# Fitting a helical minibinder to a MarR family regulator

A phenylalanine in a loop is the only aromatic residue in the site considered here, on a MarR family transcriptional regulator from Actinomycetota. The rest of the site is mostly helical, mixing leucines and alanines with charged side chains. The binder is a 67-residue protein with three helices.

Target sequence: MRRRLRQSQAEGELTLPETAALSRLHRAGPTTSAALARLEQITPQSMGATLGSLEARGLVARGADPDDGRRVILSLTAAGGEVLRSRRNAKAEQLAQALAAEFTREELAQLLAAAPLIERVAERL

Starting binder: NRRNRNNRLIKLIKILRYQIQIIYIKEDGGDPDEADDLQQALDDLLDDLDDDGDDDDFEKLIIIIIV

Modelled complex:
Amino acid sequence: MRRRLRQSQAEGELTLPETAALSRLHRAGPTTSAALARLEQITPQSMGATLGSLEARGLVARGADPDDGRRVILSLTAAGGEVLRSRRNAKAEQLAQALAAEFTREELAQLLAAAPLIERVAERL
Amino acid sequence: NRRNRNNRLIKLIKILRYQIQIIYIKEDGGDPDEADDLQQALDDLLDDLDDDGDDDDFEKLIIIIIV
Repeated sequence: MRRRLRQSQAEGELTLPETAALSRLHRAGPTTSAALARLEQITPQSMGATLGSLEARGLVARGADPDDGRRVILSLTAAGGEVLRSRRNAKAEQLAQALAAEFTREELAQLLAAAPLIERVAERL
Repeated sequence: NRRNRNNRLIKLIKILRYQIQIIYIKEDGGDPDEADDLQQALDDLLDDLDDDGDDDDFEKLIIIIIV
């Protein structure tokens, strides 16, 4: 088994489109399938399939828009939030382990000092 | 596209900065509340990165570090 398997068991069931849709829904808050399709730059048909899969797994819920009862609003469930938090925690741990394993303290200080300079370059591009 | 590329780079750099700062605080026996605040900011940036479907950029960062 891979070293990350325990942390990624629930995450290992999700495709990249499903993960992207969950993440978008978390950040944007409850919204429509059409809005999600536009944000992810995929067809409404593809987003509908992705959301259907997420709903079947209990990670997304459908409801009526309280301001417009004709609209269907998608929202993140508690289980969906936990999948996202578990995935993010695994990424943070992976980065922490890589930095601690590959760099001396002096090299980490050099990276820390260089980072704001690289940010300044990125802002000008 | 250009704006999105620049925003991703800035997020990756901030993620790197915050993680290094957390390592230092933990190694030096520093203020755990400060480390927790930095961890929350890091987590927020990681959530934003997933929003753009940019797992490839994060994986590239990890690969560069591990060599």

All structures and effects on binding here are computed, and none has been confirmed by experiment. Each round applies changes to the best design so far, the incumbent, and compares the result with it. Changed residues always belong to the binder.

## Round 1: Gln19Met and Asp50Ser

Together, Gln19Met and Asp50Ser are predicted to diminish binding sharply. In the incumbent, Gln19 of helix 1 lies against the target's Leu95, Ala96 and Leu99, while Asp50 of helix 2 forms a salt bridge with the target's Lys91. Methionine looks reasonable for such nonpolar neighbors, but serine cannot supply the charge that pairs with lysine. The variant has no reliable bound arrangement, so neither change can be singled out. The starting design remains the incumbent.

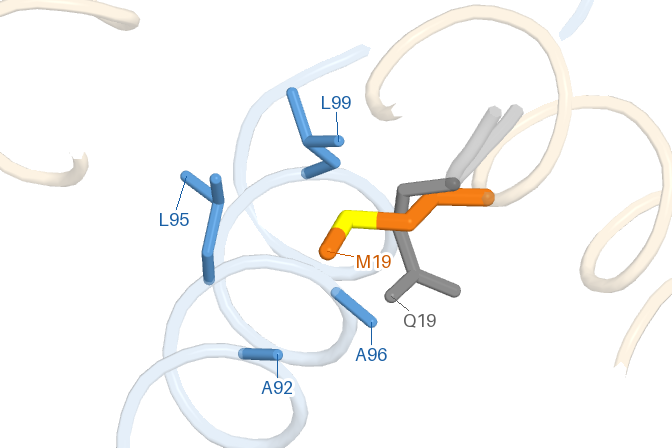
Gln19Met beside the target's Leu95, Ala96 and Leu99, with the old side chain in gray, the new one in orange and target residues in blue. Dashes in these pictures mark polar contacts in a single prediction; the text follows the consensus of the predictions, so the two can differ.

## Round 2: Lys14Arg and Gln19His

Lys14Arg with Gln19His brings a large drop in predicted binding. Lys14, in helix 1, rests against the target's Glu119, and arginine preserves its charge. Histidine puts a rigid, polar ring where flexible glutamine meets the target's leucines. The ring may fit poorly, but without a trustworthy model of the complex this is conjecture. Both changes are discarded.

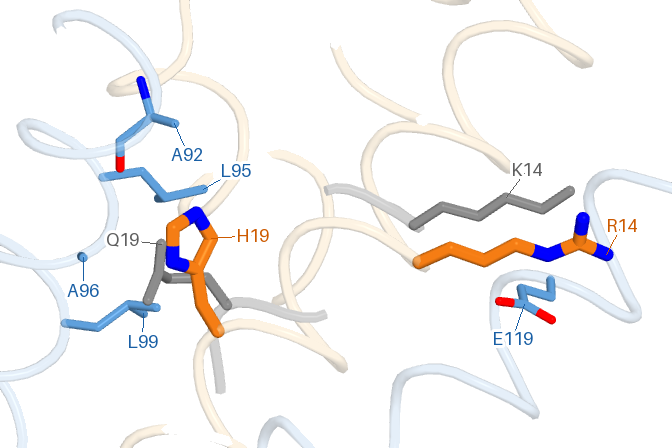
Gln19His and Lys14Arg with the target's Leu95, Ala96, Leu99 and Glu119.

## Round 3: Asp51Ala and Ile65Val

Predicted binding is essentially unchanged by Asp51Ala and Ile65Val. In helix 2, Asp51 touches the target's Arg27. Alanine instead sits against the target's Ser23 and hydrogen bonds through its backbone to Arg24, while the binder's Asp48 gains a salt bridge with Arg27. In helix 3, the shorter Val65 keeps the target's Ala98, Leu99 and Phe103 as neighbors but no longer reaches Glu102. The two effects may be small or may cancel. The incumbent stays.

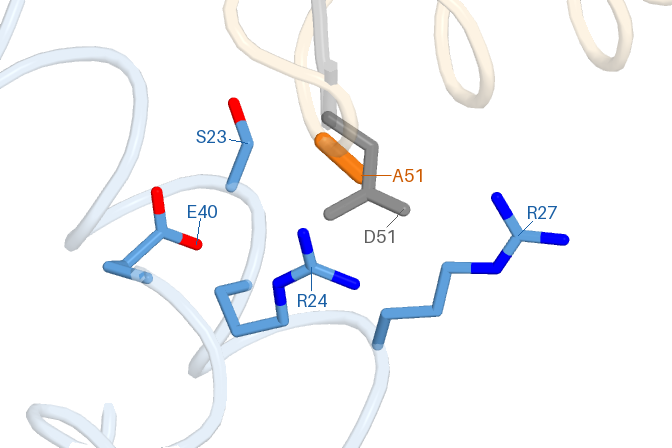
Asp51Ala near the target's Ser23, Arg24 and Arg27.

## Round 4: Lys14Leu, Arg17Asp, Asp43Leu and Asp47Asn

The combination of Lys14Leu, Arg17Asp, Asp43Leu and Asp47Asn is predicted to diminish binding severely. In the incumbent, Lys14 and Arg17 of helix 1 meet the target's Glu119, the arginine through a salt bridge. Asp43 and Asp47 of helix 2 both pair with the target's Arg88. The changes remove all these charge matches and put an acid near Glu119. That plausibly explains why no dependable complex emerges, and the set is rejected.

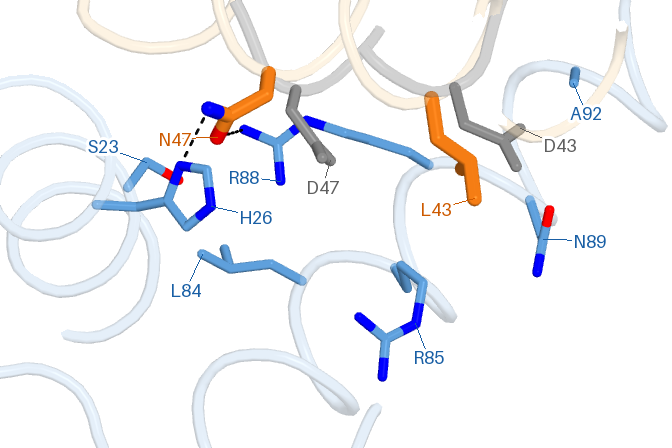
Asp47Asn and Asp43Leu around the target's Arg85, Arg88 and Ala92.

## Round 5: Asp55Glu, Phe58Asn, Glu59Lys and Ile62Leu

With Asp55Glu, Phe58Asn, Glu59Lys and Ile62Leu, all in helix 3, predicted binding falls steeply. Asp55 normally pairs with the target's Arg87 and Lys91. Phe58 covers the target's Lys91 and Leu95, Ile62 meets its Gln94 and Leu95, and Glu59 has no consistent partner. Replacing a broad nonpolar ring with a small amide is a likely liability, although the variant's placement is too uncertain to confirm it. Nothing is carried forward.

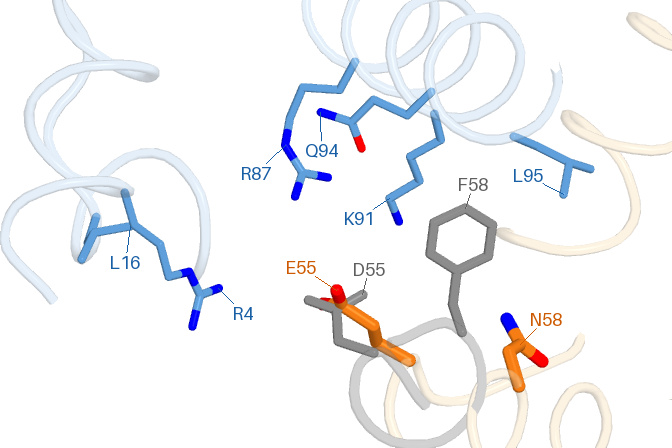
Asp55Glu and Phe58Asn with the target's Arg87, Lys91, Gln94 and Leu95.

## Round 6: Asp48Gln

Asp48Gln makes no appreciable difference to predicted binding. Asp48 of helix 2 has no steady target contact in the incumbent, and glutamine only grazes the target's Arg27. Little appears to be lost or gained, so the aspartate stays.

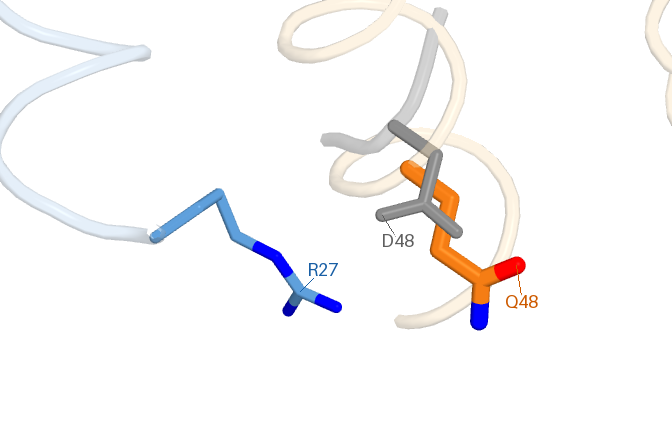
Asp48Gln beside the target's Arg27.

## Round 7: Arg2Gln, Ile13Leu, Asp28Lys and Ile65Trp

Arg2Gln, Ile13Leu, Asp28Lys and Ile65Trp are together expected to diminish binding greatly. Along helix 1 of the incumbent, Arg2 touches the target's Leu125, Ile13 nestles against its Ala115, Ile118 and Glu119, and Asp28 pairs with its Arg105. Lysine at 28 would turn that attraction into repulsion, while tryptophan at 65 might crowd the target's Leu99 and Phe103. The prediction settles on no clear complex that could separate these possibilities, and the incumbent stands.

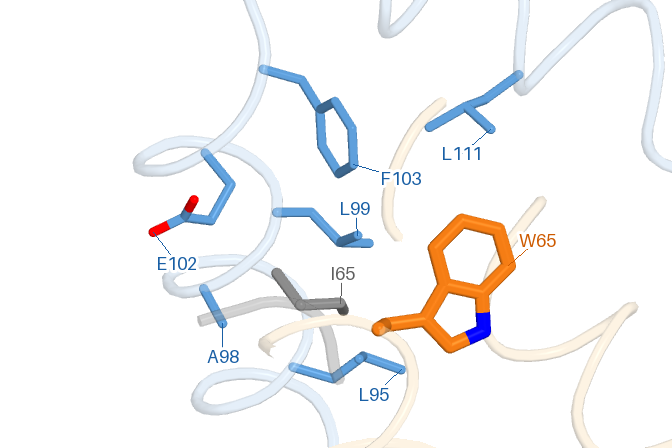
Ile65Trp among the target's Ala98, Leu99, Glu102 and Phe103.

## Round 8: Ile23Val

Ile23Val alone is predicted to diminish binding drastically. Ile23, in helix 1, leans on the target's Leu99. Valine is shorter by one carbon, yet the variant has no convincing bound position. Reaching Leu99 may require the full length of isoleucine, though this contact hardly explains so large an effect. Ile23 is retained.

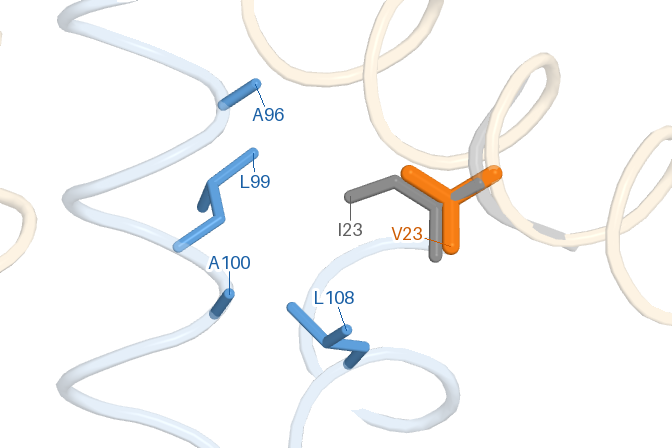
Ile23Val near the target's Ala96, Leu99 and Leu108.

## Round 9: Arg17Lys, Gln19Phe, Phe58Met and Glu59Asp

A large loss of predicted binding follows Arg17Lys, Gln19Phe, Phe58Met and Glu59Asp. Besides pairing with the target's Glu119, Arg17 lies across its Leu112 and Ala115. Lysine keeps the charge but lacks arginine's flat, multiply hydrogen-bonding tip. Near the target's Leu95, position 19 gains a bulky ring and position 58 loses one, while position 59 has no regular contact to lose. No credible complex shows which matters, and all are dropped.

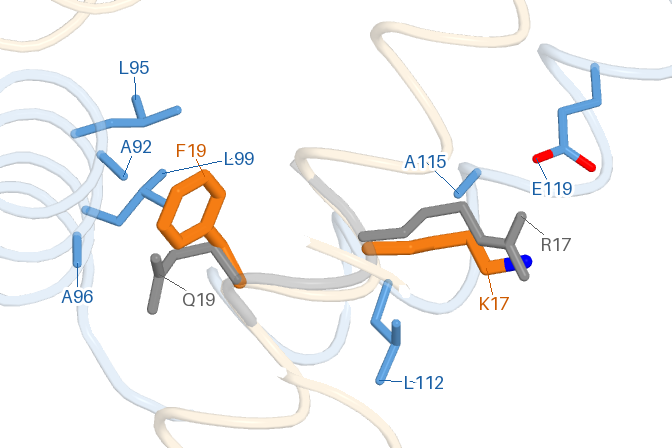
Gln19Phe and Arg17Lys with the target's Leu95, Leu99, Leu112 and Glu119.

## Round 10: Asp51Ala

On its own, Asp51Ala is predicted to boost binding. As in round 3, alanine trades contact with the target's Arg27 for contact with Ser23 and a backbone hydrogen bond to Arg24. This time the binder's Asp52 gains a salt bridge with Arg24. A small, helix-favoring residue may let helix 2 settle against the target while neighboring acids serve the arginines. The comparison also suggests that Ile65Val offset this benefit earlier. The Ala51 design becomes the incumbent.

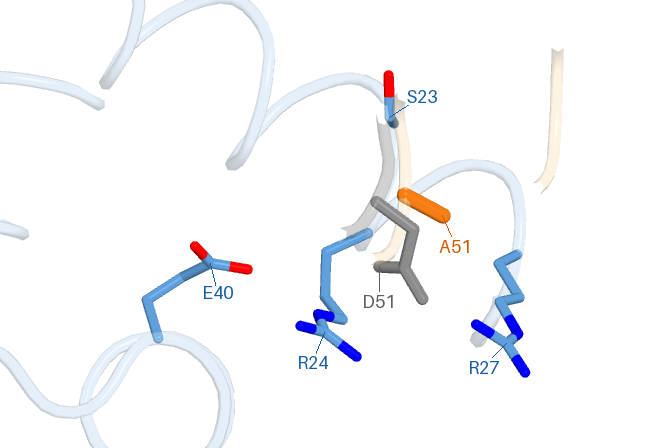
Asp51Ala with the target's Ser23, Arg24 and Arg27.

## Round 11: Asp55Ser and Ile66Arg

Asp55Ser and Ile66Arg, both in helix 3, give a boost in predicted binding. Position 55 exchanges salt bridges with the target's Arg87 and Lys91 for a hydrogen bond to Arg87. Ile66 only brushes the target's Ala98 and Glu102, whereas arginine lies firmly against Ala98. The binder's Ile65 loses contact with the target's Phe103. These shifts do not clearly explain the gain, though the binder's Asp50 remains available to balance the basic residues. Both changes enter the incumbent.

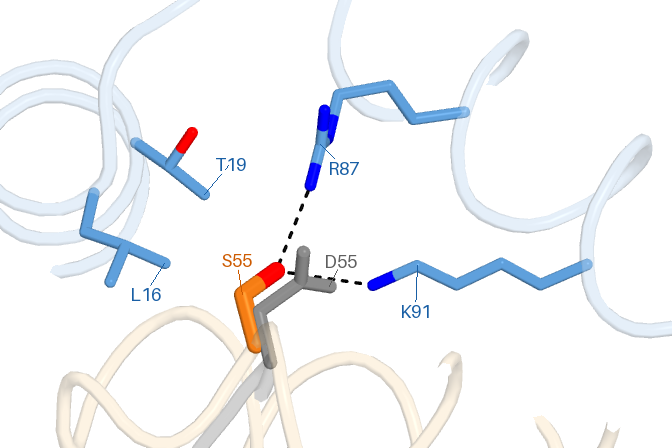
Asp55Ser near the target's Thr19, Arg87 and Lys91.

## Round 12: Asp44Glu and Ile62Met

After Asp44Glu and Ile62Met, predicted binding holds about level. Position 44, in helix 2, has no lasting target contact with either acid. Met62 meets the target's Gln94 and Leu95 just as isoleucine does, suggesting some latitude in nonpolar shape. Elsewhere, the binder's Ile10 gains contact with the target's Glu119, and Ser55 loses its hydrogen bond. Neither change is adopted.

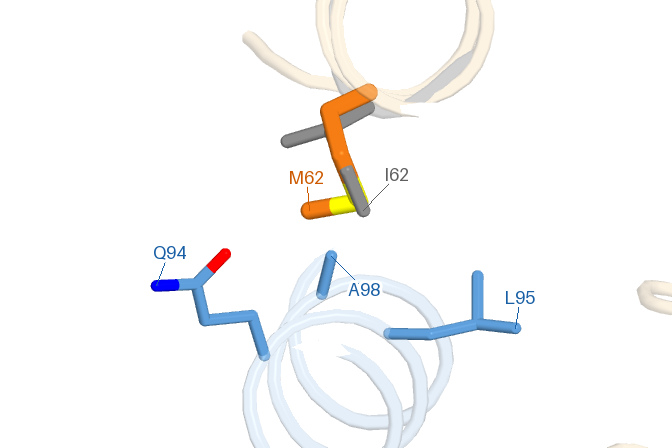
Ile62Met beside the target's Gln94, Leu95 and Ala98.

## Round 13: Asp50Gln and Ala51Ser

Asp50Gln and Ala51Ser are predicted to diminish binding. In the incumbent, Asp50 touches the target's Thr19 and forms salt bridges with its Arg87 and Lys91. Neutral glutamine gives these up, leaving a backbone hydrogen bond to the target's Ser23. Ser51 only skims the target's Ser23 and Arg27 and lacks alanine's hydrogen bond to Arg24. Ser55 also releases Arg87, and added contacts from the binder's Asp47 and Ile65 evidently do not compensate. Lost charge pairing is a plausible cause, but either change could contribute. The incumbent is kept.

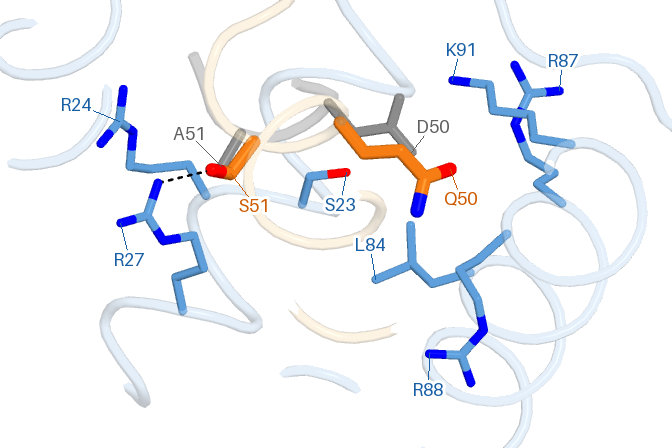
Asp50Gln and Ala51Ser with the target's Ser23, Arg24, Arg87 and Lys91.

## Round 14: Arg17Tyr and Ile23Gln

Predicted binding is greatly diminished by Arg17Tyr and Ile23Gln. Tyr17 still covers the target's Leu112 and Ala115 but cannot form the salt bridge with Glu119. Polar Gln23 leaves the target's Leu99 and scarcely reaches Ala96 and Ala100. Helix 1 seems to loosen along its length, as Asn6, Ile13 and Tyr24 each lose an interaction. The result fits the sensitivity of position 23 in round 8, although the lost salt bridge may matter too. The pair is set aside.

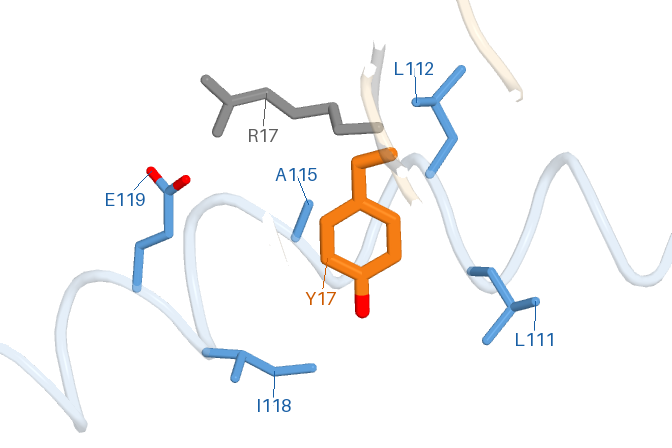
Arg17Tyr with the target's Leu112, Ala115 and Glu119.

## Round 15: Leu16Trp, Arg17Trp, Gln19Asn and Leu61Val

Leu16Trp, Arg17Trp, Gln19Asn and Leu61Val are predicted to diminish binding heavily. The binder's Leu16 and Gln19 both contact the target's Leu99, while Leu61 of helix 3 makes only glancing contact with the target's Leu95. Adjacent tryptophans add much bulk to helix 1, and position 17 again loses its charge. Crowding is a reasonable guess, but the variant yields no secure placement, and the incumbent remains.

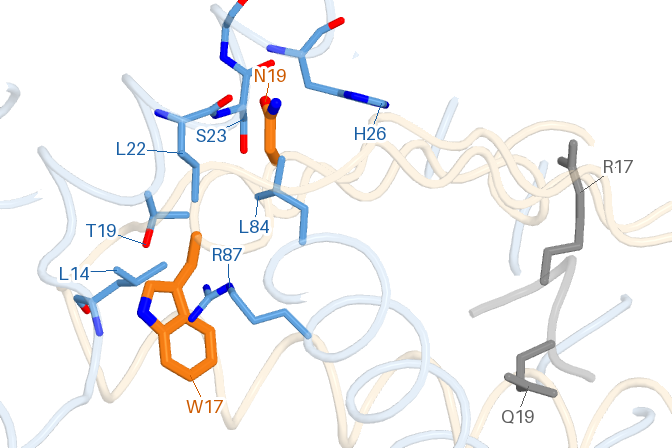
Arg17Trp and Gln19Asn, with the variant laid onto the earlier design's pose and the target's Thr19, Ser23, Arg24 and Arg87 drawn.

## Round 16: Asn6Arg, Gln19Ser, Gln21Lys and Tyr24Leu

Asn6Arg, Gln19Ser, Gln21Lys and Tyr24Leu, all in helix 1, are predicted to boost binding. Arg6 keeps contact with the target's Ala122 and Leu125, reaches acidic Glu123, and hydrogen bonds to the backbone of Leu125 instead of Ala122. Lys21 touches the target's Leu112 as glutamine does. Ser19 retains only the target's Leu95. Leu24 keeps the target's Leu108 and Ala109 but gives up tyrosine's hydrogen bonds and its contacts with Arg105 and Leu112.

Around these smaller side chains, the binder's Ile20 gains the target's Leu99 and Ile23 gains Ala96. Arg17 and Ile20 leave the target's Leu112, and Ser55 loses its hydrogen bond. Helix 1 may be seating more snugly near Leu99, but no single change can take the credit. The whole set is carried forward.

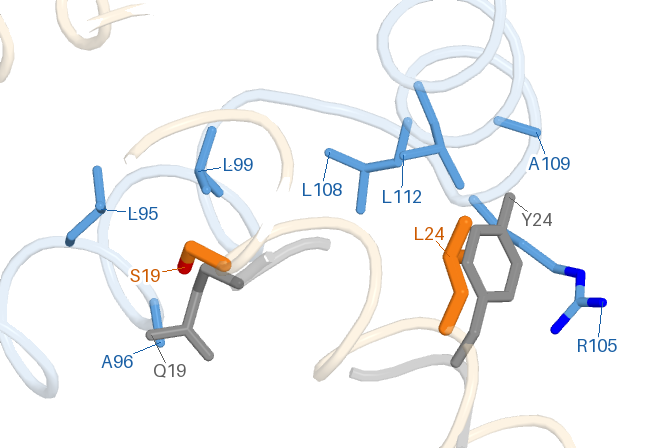
Tyr24Leu and Gln19Ser with the target's Leu95, Leu99, Leu108 and Ala109.

## The resulting design

The best design overall carries Asn6Arg, Gln19Ser, Gln21Lys, Tyr24Leu, Asp51Ala, Asp55Ser and Ile66Arg. It is predicted to bind far better than the starting design, with a confidently modelled interface.

Final binder: NRRNRRNRLIKLIKILRYSIKIILIKEDGGDPDEADDLQQALDDLLDDLDADGDSDDFEKLIIIIRV

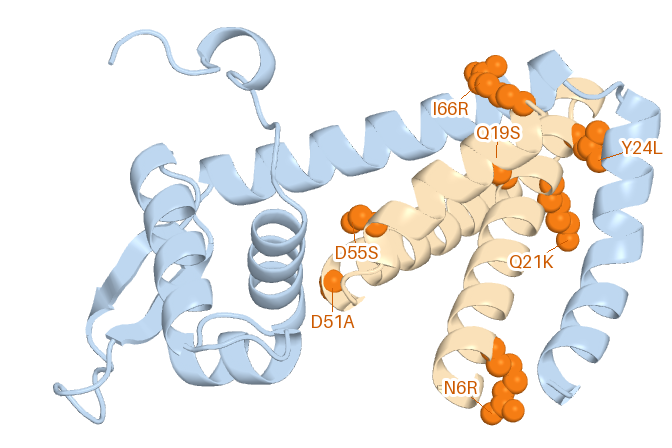
The whole final complex, with the target in pale blue, the binder in pale orange and side chains that differ from the start as orange spheres.

## What this target wants from a binder

The predictions favor nonpolar side chains along the target's surface from Leu95 to Ala122. The binder's Leu9, Ile10, Ile13, Leu16, Ile20, Ile23 and Leu24 supply them from helix 1, and Phe58, Ile62 and Ile65 from helix 3. The target's Leu99 is the hub, and isoleucine at binder position 23 is the best-supported requirement. Position 62 appears to accept methionine.

Matched charges surround this core. The modelled interface places the binder's Arg17 against the target's Glu119, and Glu27 and Asp28 against Arg105. In helix 2, Asp43 and Asp47 pair with the target's Arg88, Asp50 with Arg87 and Lys91, and Asp48 and Asp52 with Arg27. Not every acid helps: alanine is favored at 51, and serine at 55 is accepted alongside Arg66.

The predictions argue against shortening Ile23. With less certainty, because the changes come in groups, they also disfavor making it polar, replacing Arg17 or Phe58, removing the charge at 28, 43, 47 or 50, and placing tryptophan at 16 or 65. At position 19, serine is the only replacement found in an improved design, while methionine, histidine, phenylalanine and asparagine all appear in designs predicted to bind far more weakly.